Client: The target is an HTH arsR-type domain-containing protein from Bacillus.

Target sequence: MKNAFYTNPKELERVAEVVRALAHPVRLQIVRQIIKNNSLNVSELQRYLAIPQPTVSQYLGKLKLHKVVACERKGLEVFYRVDDEKVKQTLKILIG

Starting binder: SPGSEYAGFSDEEIEKYIKELEENKKYLTKEQLEFMKKAIEEGEELTDEQEDLYLEVWKIIEAQ

Structure prediction before any mutation:
Amino acid sequence: MKNAFYTNPKELERVAEVVRALAHPVRLQIVRQIIKNNSLNVSELQRYLAIPQPTVSQYLGKLKLHKVVACERKGLEVFYRVDDEKVKQTLKILIG
Amino acid sequence: SPGSEYAGFSDEEIEKYIKELEENKKYLTKEQLEFMKKAIEEGEELTDEQEDLYLEVWKIIEAQ
């Protein structure tokens, strides 16, 4: 409708970056797990996904760079969460 | 620096992971080892293909 008519190229590029960051099976699984549990740290994700910690950290770095996830320091640990409601709705529609 | 938390391993983590790669280099090709050292030390965003290679190497090491 009229709103789509006025979408500027920078907003489309931002959205494309988010979609590309989600477009990987392991990164999707990470995001789904974080949404399911509200927030998770690297050690918890490692156990859920059964992949090495430095690999989990690498995937989280990409997701954070593109603002799919946000993090918060709680004491000595860093916890990740998904704040973007459009990301949450996208995962719900596509995966349940 | 843009997104300093992206791939930013601390100096301690870099040292730890490089040491782990060196201890297991007999299980890796020269190309795999060089790729992993660059990825860890430089912290640049990896392509999806590079992420898959990164995971593959750590799984080889973990299996030992």

Consultant: All structures and outcomes here are computed predictions, not measurements.

Client: What does W58→Q do, in the binder's fourth helix?

Consultant: The mutant is predicted to bind much more weakly than the starting design, which remains our template. Tryptophan rests against the target's P52 and P54, whereas with glutamine the binder cannot be placed reliably. A broad aromatic face probably suits those proline rings better than a flexible amide.

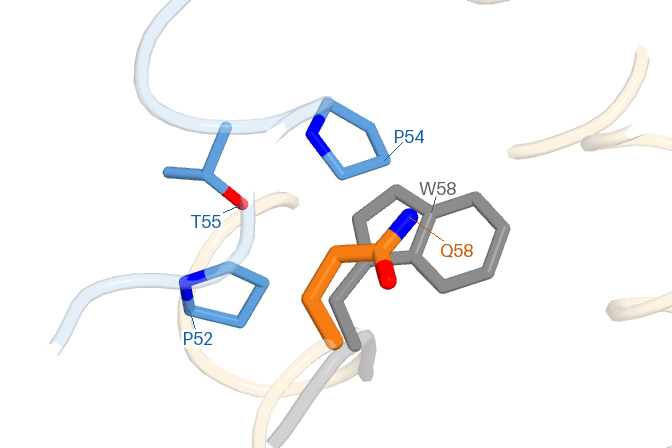
W58→Q beside target P52, P54 and T55, with the old side chain gray, the new one orange and target residues blue. Dashes in these pictures mark polar contacts in a single prediction; the text counts only contacts that most of the models share.

Client: And L55→A, in the same helix?

Consultant: The modelled interface improves, so this becomes the template. Leucine lies against target I51, P52 and T55, while alanine only grazes T55 and Y59. Binder Y54 trades its contact with target T55 for a hydrogen bond to the P54 backbone. Less bulk may let the helix settle more comfortably.

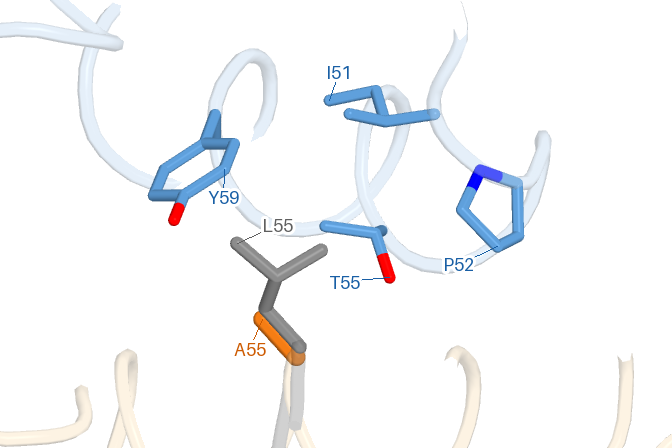
L55→A with target I51, P52, T55 and Y59.

Client: What about Y17→L, in the second helix?

Consultant: Predicted binding is about the same, and the template keeps tyrosine. Both side chains meet target P54, suggesting that either nonpolar surface will serve, although binder Y54 loses its hydrogen bond to that proline's backbone.

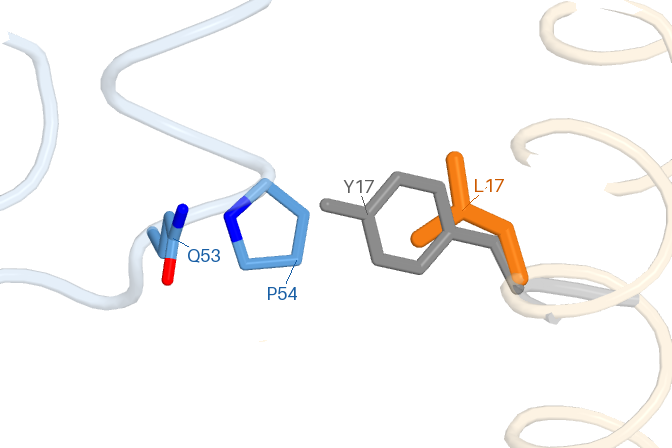
Y17→L near target Q53 and P54.

Client: How does T47→W fare, in the loop before the fourth helix?

Consultant: The modelled interface deteriorates sharply. Threonine just brushes target K62, and tryptophan leans on both R20 and K62. However, binder D48 loses its salt bridges to target R27 and K62, and binder L46 leaves target Q58. The large ring seems to gain contact at its neighbours' expense.

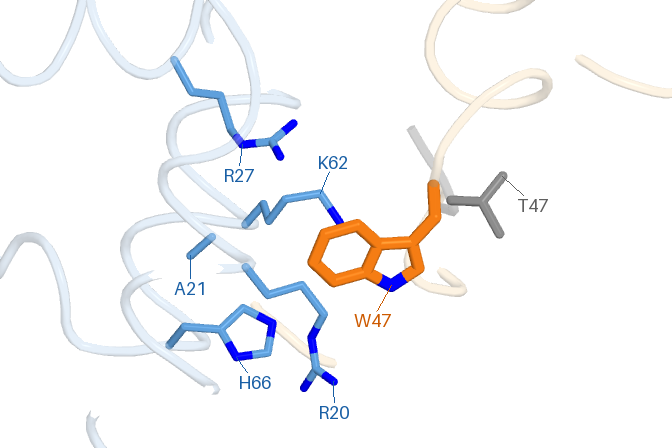
T47→W among target R20, A21, R27, K62 and H66.

Client: And next door, L46→Y?

Consultant: This mutant is predicted to bind far more weakly. The backbone hydrogen bond to target K62 survives, but tyrosine does not reproduce leucine's packing against target Q58. New contacts from binder F9 and Y54 to target P54 and T55 apparently cannot make up for a poorer fit here.

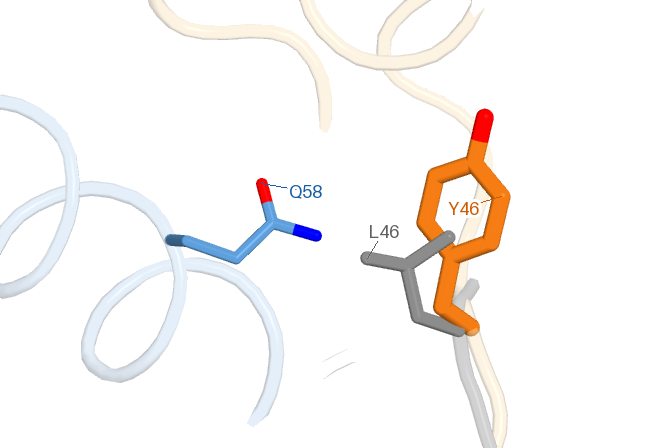
L46→Y beside target Q58.

Client: What happens with A7→L/F9→L, in the first helix and the following loop?

Consultant: The modelled interface improves greatly, and both replacements enter the template. Where alanine hardly reaches target S57, L7 covers S57 and Q58; L9 meets S57 as phenylalanine does. Binder E5 and Y6 gain hydrogen bonds to target K64 and K62, while binder E62 leaves target P52. The first helix may be better seated, but neither replacement can take the credit alone.

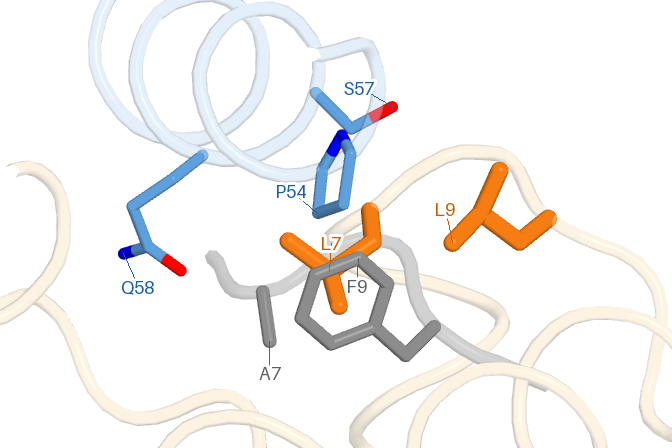
A7→L/F9→L with target P54, S57 and Q58.

Client: How about E45→L/Y54→I, in a loop and the fourth helix?

Consultant: The pair is predicted to bind much more weakly. L45 still touches target K62 and L65 but lacks glutamate's packing and hydrogen bond with H66. I54 keeps target Q58 while losing both packing and hydrogen bonding at P54. Binder D52 gains a hydrogen bond to target Y59, yet removing either polar side chain could explain the decline.

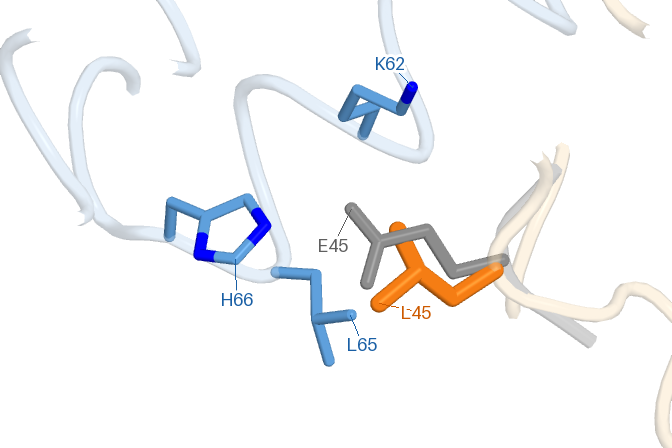
E45→L beside target K62, L65 and H66.

Client: What does E5→Y do, in the first helix?

Consultant: It makes the modelled interface deteriorate badly. E5 hydrogen-bonds through its backbone to target K64, whereas tyrosine finds no lasting contact. Binder Y6 loses its bond to target K62, and binder L7 and L9 leave target S57. Since other contacts appear elsewhere, the binder may be shifting in a way that unseats this helix.

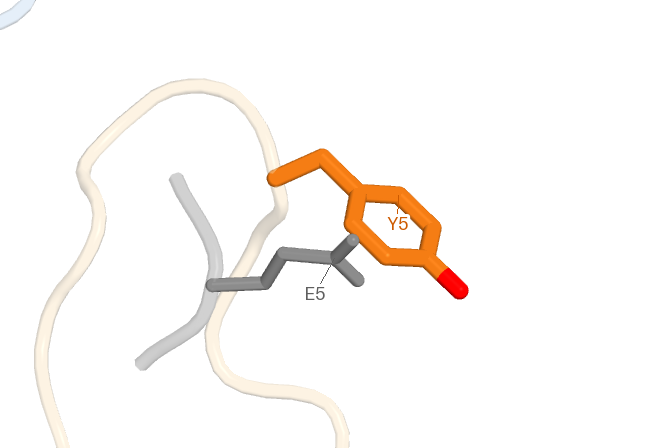
E5→Y with the old binder laid onto the new pose and no target residue close enough to draw.

Client: And M36→A, in the third helix?

Consultant: This mutant is predicted to bind more tightly and becomes the template. Neither residue contacts the target consistently, and binder L9 loosens from target S57 while binder Y54 loses its hydrogen bond to target P54. The contacts do not explain the gain.

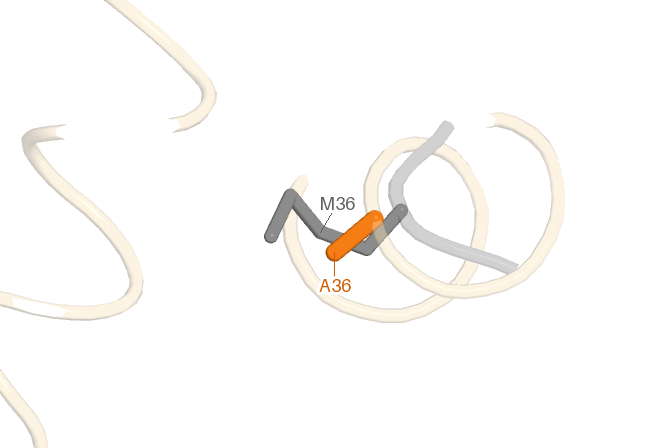
M36→A, with no target residue near enough to show.

Client: What about D52→H, in the fourth helix?

Consultant: The modelled interface is about as good as before, so aspartate stays. Histidine gives up the hydrogen bond to target H24 without finding another partner, while binder L9 returns to target S57. That hydrogen bond appears dispensable.

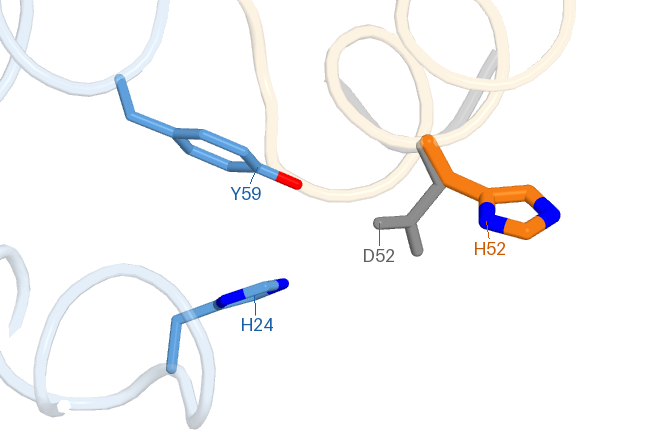
D52→H near target H24 and Y59.

Client: Back in the first helix, how does L7→F fare?

Consultant: It is predicted to bind far more weakly. Leucine spans target S57 and Q58, but phenylalanine holds only Q58. Binder Y6 loses its bond to target K62 and binder Y54 leaves target T55, though binder E51 gains contact with target Q58. A rigid ring probably fits this spot less well than a branched chain.

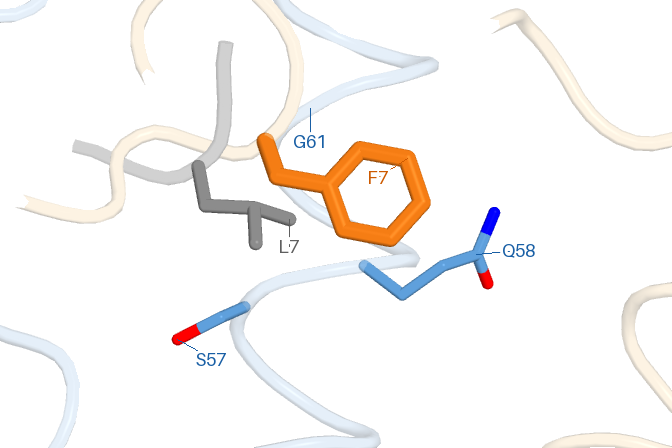
L7→F with target S57, Q58 and G61.

Client: And its neighbour, Y6→H?

Consultant: The modelled interface deteriorates. Tyrosine lies over target G61 and L65 and hydrogen-bonds to the K62 backbone. Histidine maintains none of this, and binder L7 slips off target S57. The smaller, more polar ring may be too short to cover the surface that glycine leaves open.

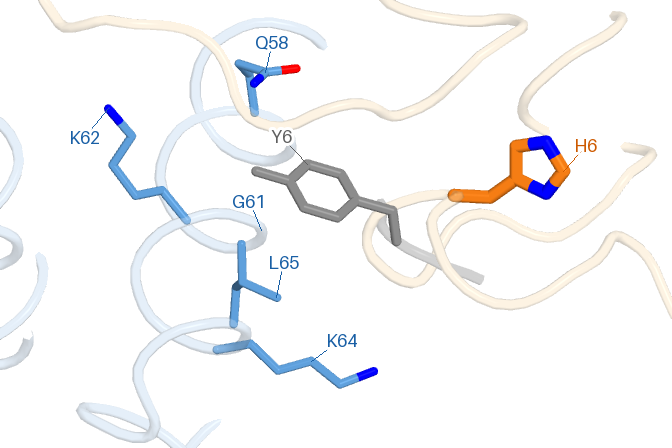
Y6→H among target Q58, G61, K62, K64 and L65.

Client: What does E45→K do in its loop?

Consultant: The lysine mutant is predicted to bind more weakly. Glutamate sits against target K62, L65 and H66, hydrogen-bonding to the histidine; lysine retains only L65. A positive charge beside target K62 may add to the cost, despite new contacts from binder L9 and E44.

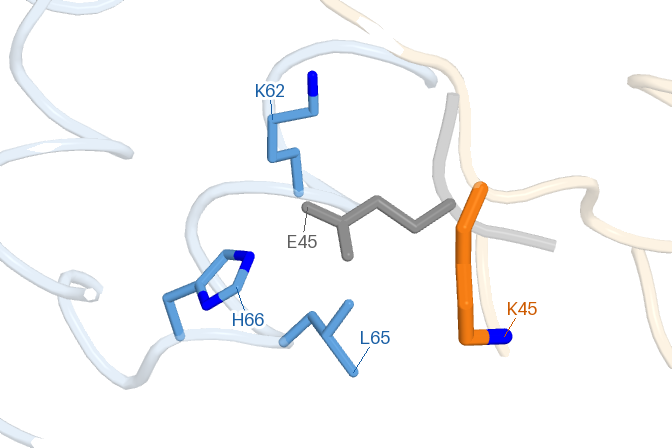
E45→K beside target K62, L65 and H66.

Client: And E45→N/W58→F, pairing that loop with the fourth helix?

Consultant: Together they make the modelled interface deteriorate. Asparagine hydrogen-bonds to target K62 and touches L65, but loses H66. Phenylalanine preserves tryptophan's contacts with target P52 and P54, though with a smaller ring. Losing H66 is a plausible cause, but the two effects cannot be separated.

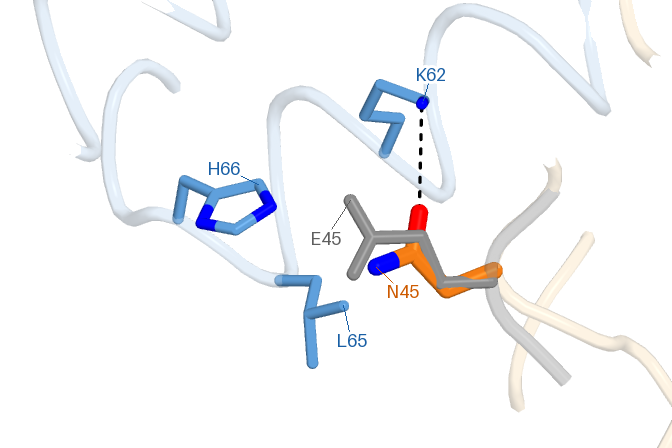
E45→N with target K62, L65 and H66.

Client: How about E45→S alone?

Consultant: With serine, the design is predicted to bind more weakly. It only skims target K62 and L65 and makes no bond to H66, although binder L9 regains target S57. Polarity seems insufficient without glutamate's reach or charge.

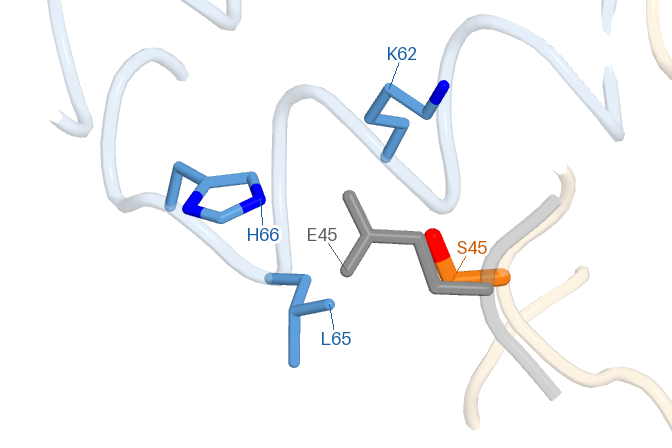
E45→S near target K62, L65 and H66.

Client: What happens with L9→V, in the loop after the first helix?

Consultant: Predicted binding is essentially unchanged, and the template keeps leucine. Both residues make only glancing contact with target S57, which may explain the tolerance. Binder Y54 recovers its hydrogen bond to the target's P54 backbone without evident benefit.

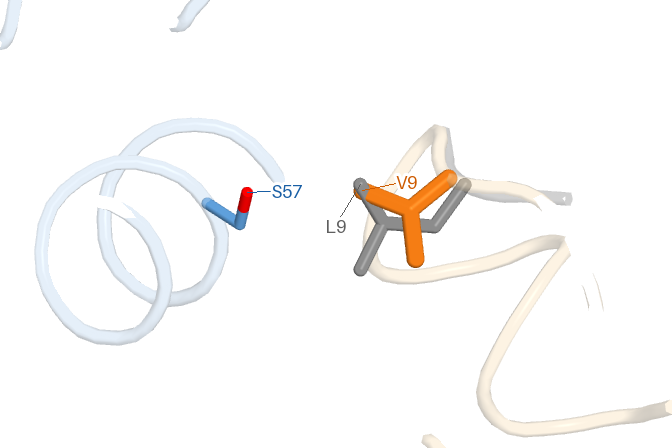
L9→V beside target S57.

Client: And Y54→S, in the fourth helix?

Consultant: Here the modelled interface deteriorates. Tyrosine stretches across target P54, T55 and Q58, whereas serine has no persistent contact. Both carry a hydroxyl, so the ring's surface and reach are probably what count.

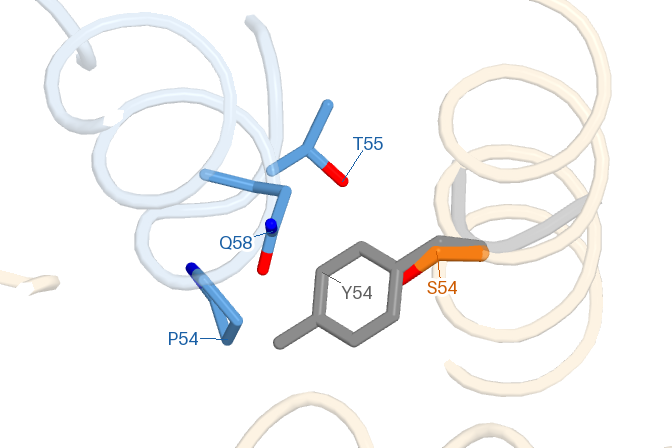
Y54→S with target P54, T55 and Q58.

Client: What does the loop replacement E45→V do?

Consultant: This mutant is predicted to bind more weakly. Valine keeps the nonpolar contact with target L65 but loses K62 and H66. Its short hydrocarbon side chain cannot accept the hydrogen bond from H66, a likely part of the penalty.

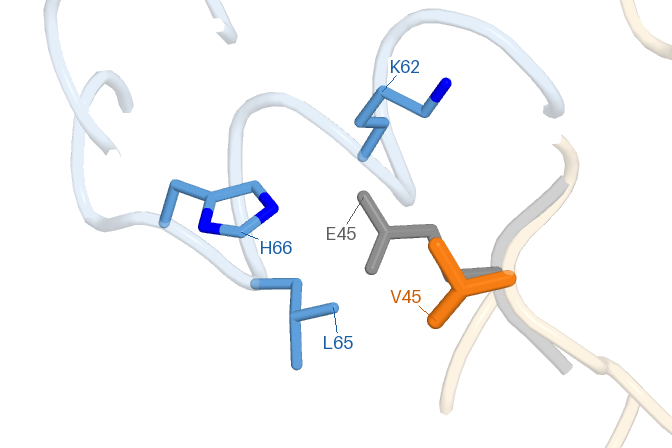
E45→V beside target K62, L65 and H66.

Client: And D52→E/Y54→W, both in the fourth helix?

Consultant: The modelled interface deteriorates with this pair. E52 loses the hydrogen bond to target H24. W54 meets target P54 and Q58 and bonds to the P54 backbone, but leaves T55. The tolerance of D52→H casts suspicion on the bulkier ring, though neither replacement is isolated.

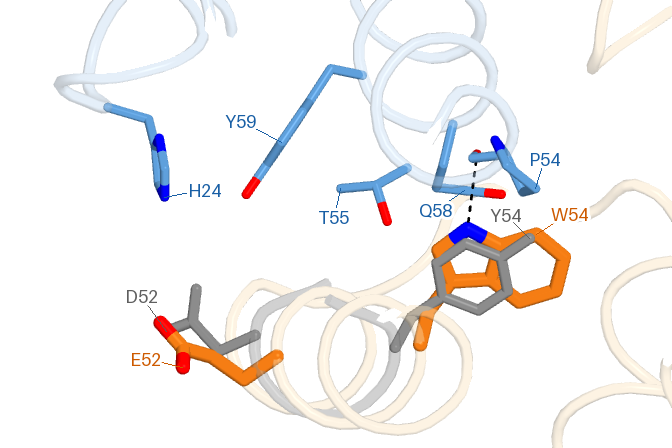
D52→E/Y54→W among target H24, P54, T55, Q58 and Y59.

Client: Which design is best overall?

Consultant: The template carrying A7→L/F9→L/M36→A/L55→A. It is predicted to bind much more tightly than the start, with a confidently modelled interface.

Final binder: SPGSEYLGLSDEEIEKYIKELEENKKYLTKEQLEFAKKAIEEGEELTDEQEDLYAEVWKIIEAQ

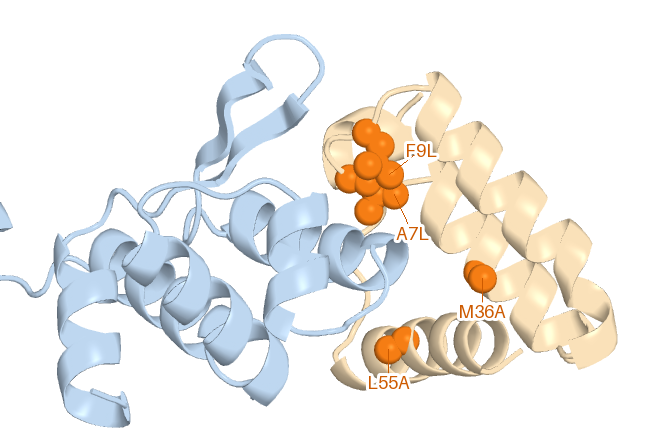
The whole final complex, with the target pale blue, the binder pale orange and side chains that differ from the start as orange spheres.

Client: So what does this target want from a binder?

Consultant: The predictions favor aromatic side chains at three binder positions: W58 against target P52 and P54, Y54 across target P54, T55 and Q58, and Y6 over target G61 and L65. They favor leucine at binder positions 7 and 46, both against target Q58.

They also favor acidic residues facing the target's basic patch. Binder D48 and E51 form salt bridges with target R27 and K62, though neither is varied here. Binder E45 reaches target H66, a contact that every alternative tried loses. Binder E5 is worth keeping too, and alanine is preferred at 55 and, for unclear reasons, 36.

Binder positions 9, 17 and 52 allow some variation. The predictions argue against aromatic rings like those tried at 5, 7, 46 and 47, against replacing E45, and against trading Y6, Y54 or W58 for smaller polar side chains.